Side chains at the interface of a nanobody and a glyoxalase-family protein

The starting design is a 124-residue nanobody set against a predicted glyoxalase/bleomycin resistance protein/dioxygenase from Acholeplasmataceae. All structures and binding changes here are computed, and no measurement confirms them.

Target sequence: MFKRIDTAFVYVSNMEASVNWYKEILGLKVALDYPGYVSFKLGETYLTLIQNKDQINQKFSTFNFFVDDAFATHQYLTEKFVEVTEIKSDGVDHFAFFDLDGNRLEICSFK

Starting nanobody: QVQLQESGGGLVQAGGSLRLSCAASGRTFSTYDMGWFRQAPGKEREFVAAIKLDGSFTYDADSVKGRFAISRDNAKNTVYLQMNSLKPEDTAVYYCAAAAKGRSITTSSFVNYWGQGTQVTVSS

Numbering runs sequentially along each chain, with no antibody scheme. The binder surrounds the target's loop residue F81 with D33 from CDR1, A50, K52, F57 and Y59 from CDR2, and I105 and T106 from CDR3. Also in CDR3, K101 forms a salt bridge with target E83, S104 hydrogen-bonds to the backbone of target K80, and F110 rests on a target helix at W21, E24 and I25. Each step makes one or more swaps in the reference, the best design so far, and is compared with it.

R103T in the binder is predicted to be about on par with the reference. The CDR3 arginine only grazes target L100, and threonine packs against it. The closer contact brings no evident benefit, so the swap is not kept.

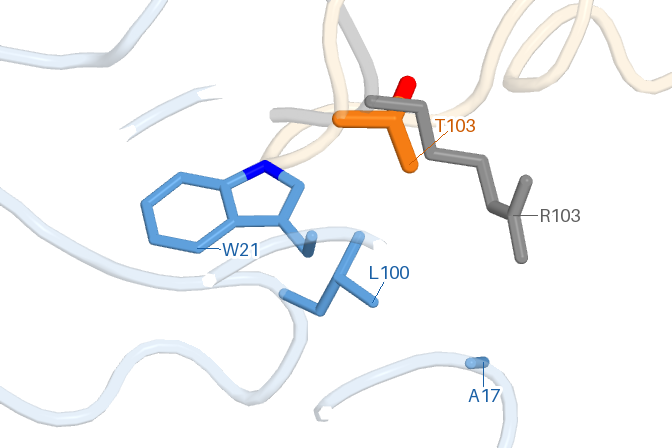
R103T near target A17, W21 and L100, with the old side chain gray, the new one orange and target residues blue. Throughout, dashed lines are the polar contacts of just the one model drawn; the text goes by what most predictions agree on, which may be fewer bonds.

The T106E variant is expected to bind far more weakly than the reference. Binder T106 lies against target F81, and with glutamate no reliable bound arrangement emerges. A longer, charged side chain probably fits badly beside the aromatic ring.

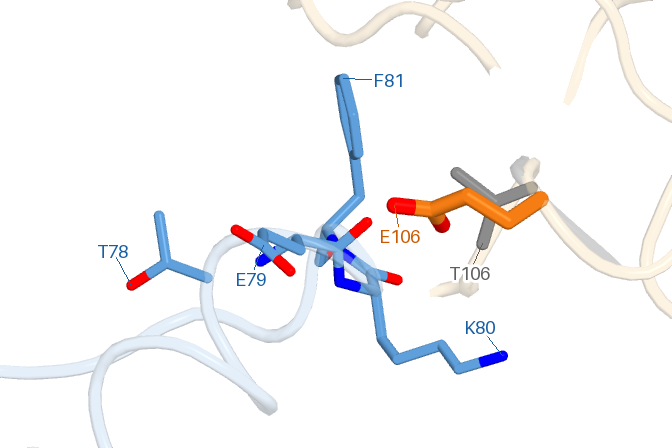
T106E overlaid on the earlier pose, with target T78, E79, K80 and F81.

Introducing F57L/R103K/S104D sharply lowers the predicted affinity. In the reference, binder F57 covers target T78 and F81, R103 brushes target L100, and S104 bonds to the target's K80 backbone. The variant cannot be placed with confidence, and this step cannot say which swap is responsible.

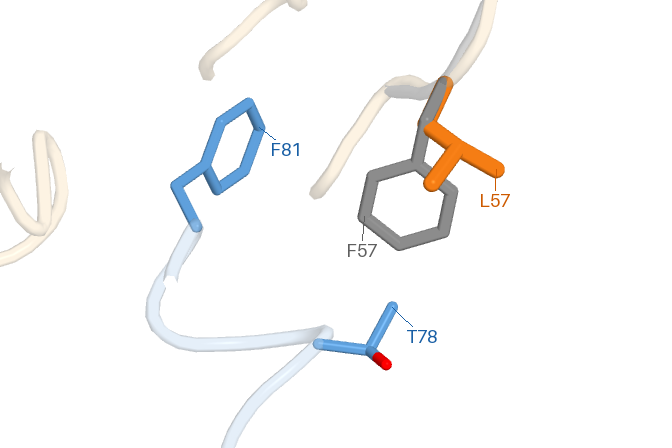
F57L overlaid on the earlier pose, with target T78 and F81.

G102N is predicted to leave the binder better able to bind. The CDR3 glycine only skims target W21, F81 and L100. Asparagine hydrogen-bonds to the backbone of target E83, while its own backbone bonds to target W21. A short amide seems well suited to the exposed backbone here, and this variant becomes the reference.

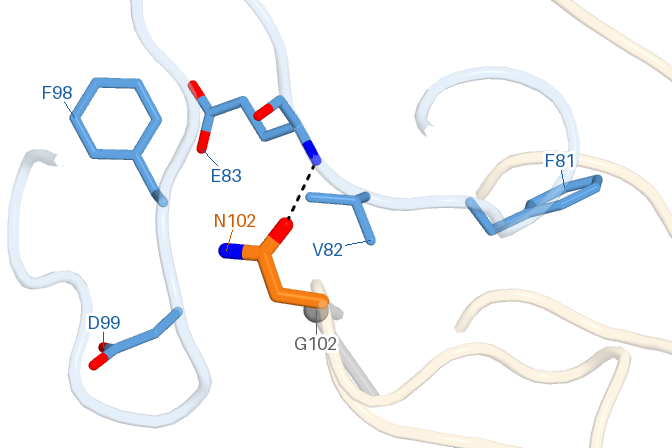
G102N with target F81, V82, E83, F98 and D99.

With R103A, the computed affinity stays about where it was. Binder R103 now packs against target L100, whereas alanine makes only glancing contact with L100 and W21. The long, charged side chain appears dispensable, but the reference is unchanged.

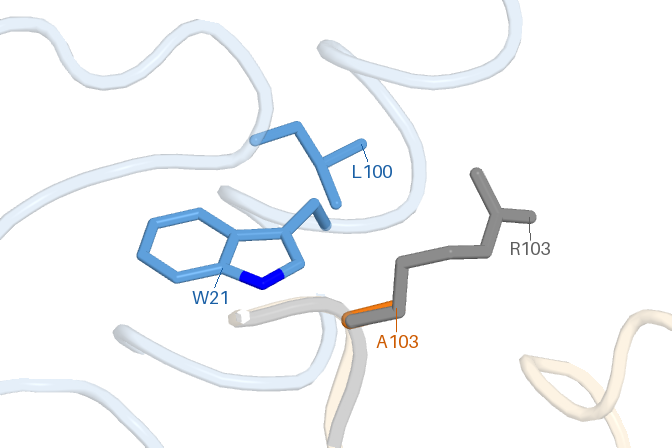
R103A beside target W21 and L100.

Y59T likely makes a poorer binder, by prediction. The CDR2 tyrosine spans target E79 and F81, but threonine reaches only F81, and binder N102 loses its bond to the target's E83 backbone. The reach of the ring probably helps seat the binder, so tyrosine stays.

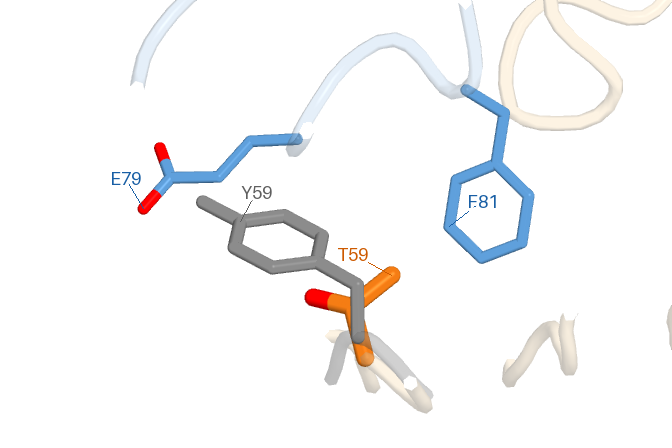
Y59T with target E79 and F81.

The A50G variant and the reference are expected to bind about equally. Removing this CDR2 methyl group leaves only faint contact with target F81. That bit of packing seems to count for little, and the swap is not adopted here.

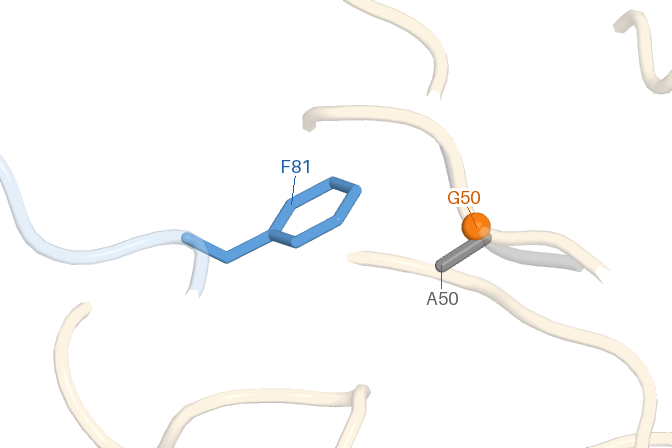
A50G next to target F81.

Introducing A50G/R103A/T107V raises the predicted affinity. Binder G50 and A103 loosen their contacts with target F81 and L100, as before. In CDR3, V107 lightly touches target I25 as well as E24 and K80, which threonine already grazed. Binder D33 stops packing on target F81, and K101 on target E83.

These contacts do not readily explain a gain. Trading a hydroxyl for a methyl near I25 may help, and the other two swaps are neutral singly, but T107V is not tested alone, so the credit belongs to the combination. All three enter the reference.

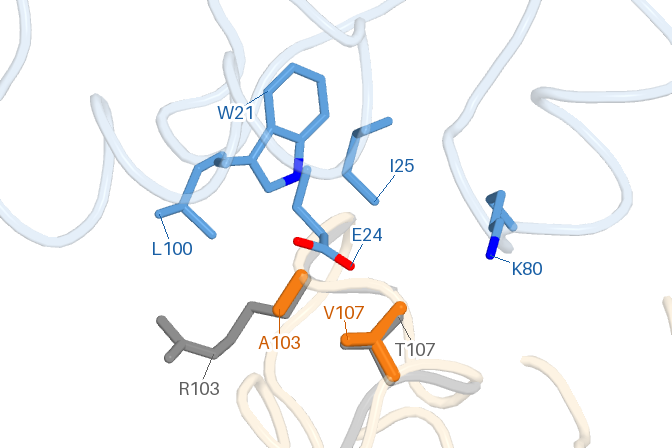
T107V and R103A with target W21, E24, I25, K80 and L100.

I105K is predicted to leave the binder much less able to bind. Isoleucine gives target F81 a branched, nonpolar surface to rest on, and lysine yields no dependable model of the complex. Putting a charge in this hydrophobic contact is the likely cost.

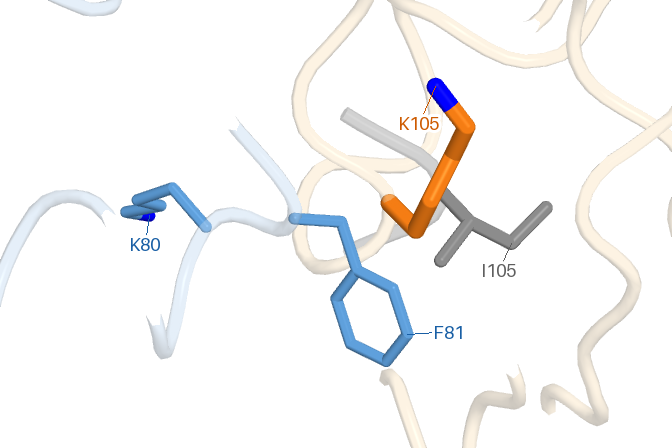
I105K overlaid on the earlier pose, with target K80 and F81.

With F57L alone, the computed affinity falls steeply. The binder's ring lies across target T78 and F81, and with leucine the binding mode becomes uncertain. Being hydrophobic is apparently not enough where a broad, flat side chain fits. This swap could by itself account for the earlier loss with F57L/R103K/S104D.

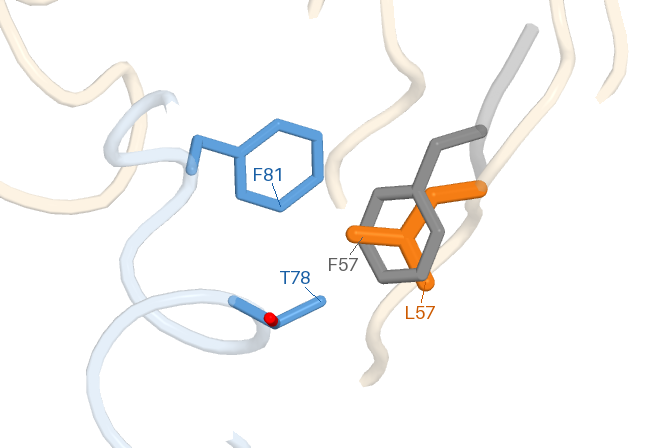
F57L with target T78 and F81.

F110Y likely makes a far poorer binder, according to the prediction. Binder F110 packs against target N20, W21, E24 and I25. Tyrosine gains hydrogen bonds to the backbone of N20 and W21 but keeps its packing only on W21. New hydrogen bonds need not be a gain, since a hydroxyl pays to shed its water and may push the ring off a good nonpolar contact.

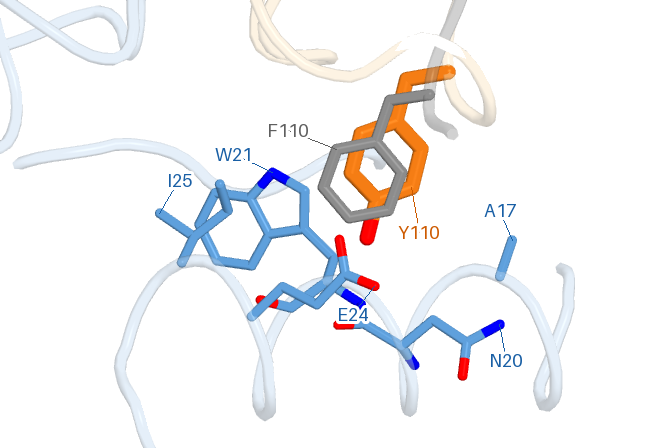
F110Y with target A17, N20, W21, E24 and I25.

The G50A/Y59G/N102L variant is expected to bind far more weakly than the reference, and it has no trustworthy pose. It restores the methyl near target F81, removes the ring that covers target E79 and F81, and deletes the amide that by now bonds to the target backbone at E83 and D99. Either removal could hurt, and their effects cannot be separated.

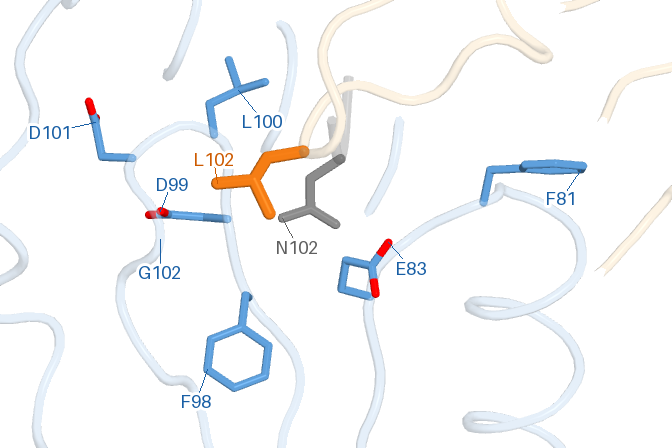
N102L with target F81, E83, F98, D99 and L100.

Introducing K52Q greatly lowers the predicted affinity. Lysine and glutamine at this CDR2 position both pack on target F81, and binder N102 even gains contact with target F98. The contacts do not explain the loss, though lysine's charge or longer carbon chain may matter.

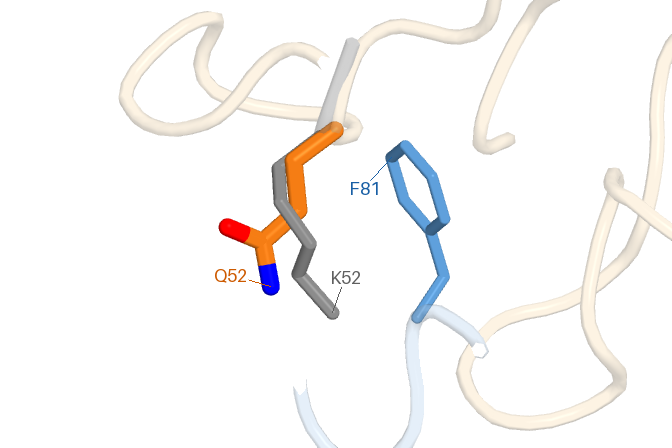
K52Q beside target F81.

I51V/Y59H/N102S is predicted to leave the binder less able to bind. Binder position 51 stays marginal to target F81, and histidine keeps tyrosine's contacts with target E79 and F81. Serine touches target L100 but lacks the hydrogen bonds to target W21, E83 and D99. Their loss is a plausible cause, although this step does not isolate it.

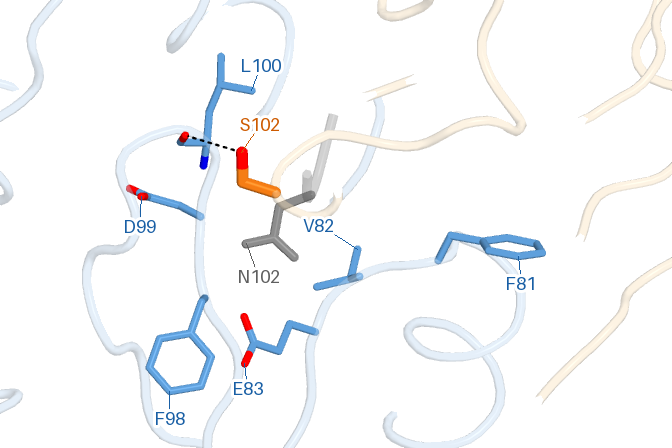
N102S with target F81, V82, E83, F98, D99 and L100.

With F110L, the computed affinity rises. Leucine keeps the packing on target N20, W21 and I25 and gives up E24. Binder S109 gains a hydrogen bond from its backbone to target N20, N102 packs on target F98, and D33 returns to target F81. Taken with the tyrosine result, this suggests that a compact, nonpolar side chain lets CDR3 settle more snugly against the helix. The swap joins the reference.

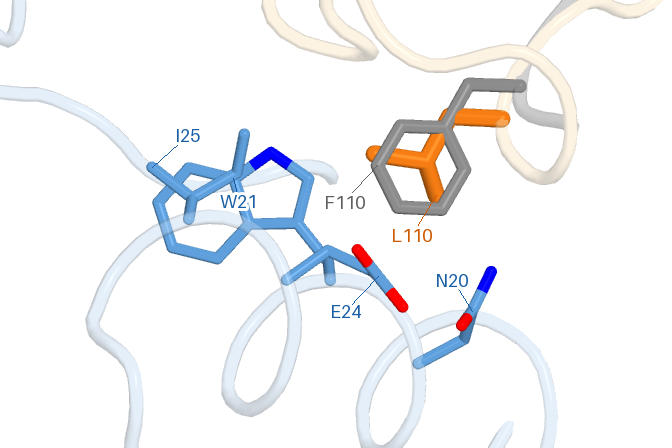
F110L with target N20, W21, E24 and I25.

D33Y is predicted to make a much poorer binder. Both side chains at this CDR1 position touch target F81, but with tyrosine, binder F57 loses target E79 and N102 loses target F98. The bulky ring may crowd an already filled site and shift its neighbors.

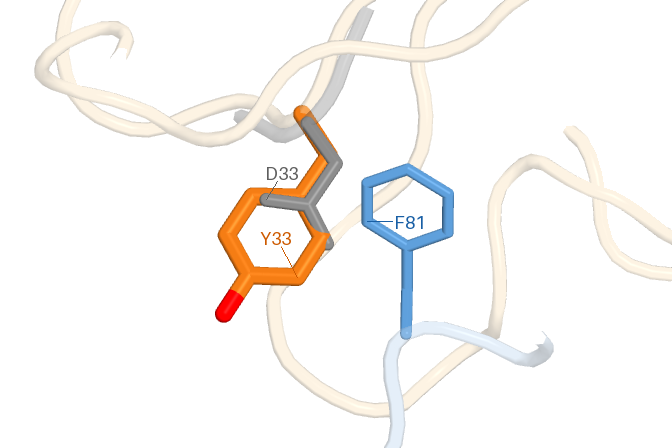
D33Y next to target F81.

The N102F/S104G/S109D variant is expected to bind far more weakly than the reference, with no convincing bound arrangement. It replaces CDR3 side chains that hydrogen-bond to the target: N102 to the E83 backbone, S104 to the K80 backbone, and S109 to N20. Disrupting this network is a reasonable explanation, but no single swap can be blamed.

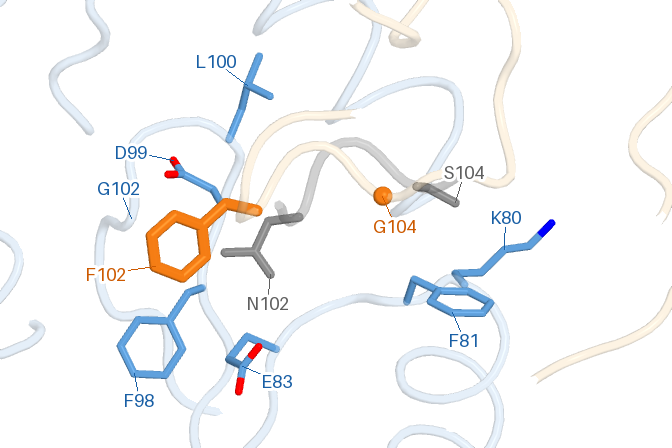
N102F and S104G with target K80, F81, E83, F98, D99 and L100.

The best design overall carries A50G/G102N/R103A/T107V/F110L. It is predicted to bind far better than the start, with a confidently modelled interface.

Final nanobody: QVQLQESGGGLVQAGGSLRLSCAASGRTFSTYDMGWFRQAPGKEREFVAGIKLDGSFTYDADSVKGRFAISRDNAKNTVYLQMNSLKPEDTAVYYCAAAAKNASITVSSLVNYWGQGTQVTVSS

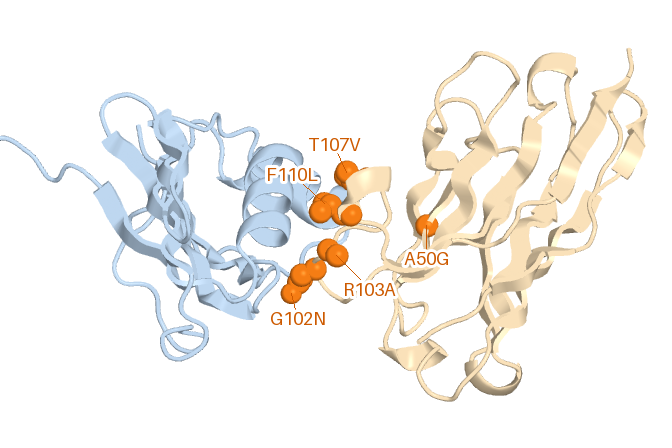
The final complex, with the target pale blue, the binder pale orange and side chains that differ from the start as orange spheres.

The predictions favor a binder that closely encloses target F81. That means aromatic rings at binder positions 57 and 59, which also cover the end of the target helix at T78 and E79, uncharged side chains at I105 and T106, and the original D33 and K52. Against target N20, W21 and I25, they favor leucine at binder position 110 over either ring tried.

They also favor asparagine at binder position 102, which bonds to the target's E83 backbone. The K101 salt bridge and the hydrogen bonds of S104 and S109 accompany it in the final model, though none is tested alone. Binder positions 50 and 103 tolerate small side chains, and V107 is supported only in combination with those. The changes to avoid are new charges at 105 or 106, smaller side chains at 57 or 59, glutamine at 52, and tyrosine at 33 or 110.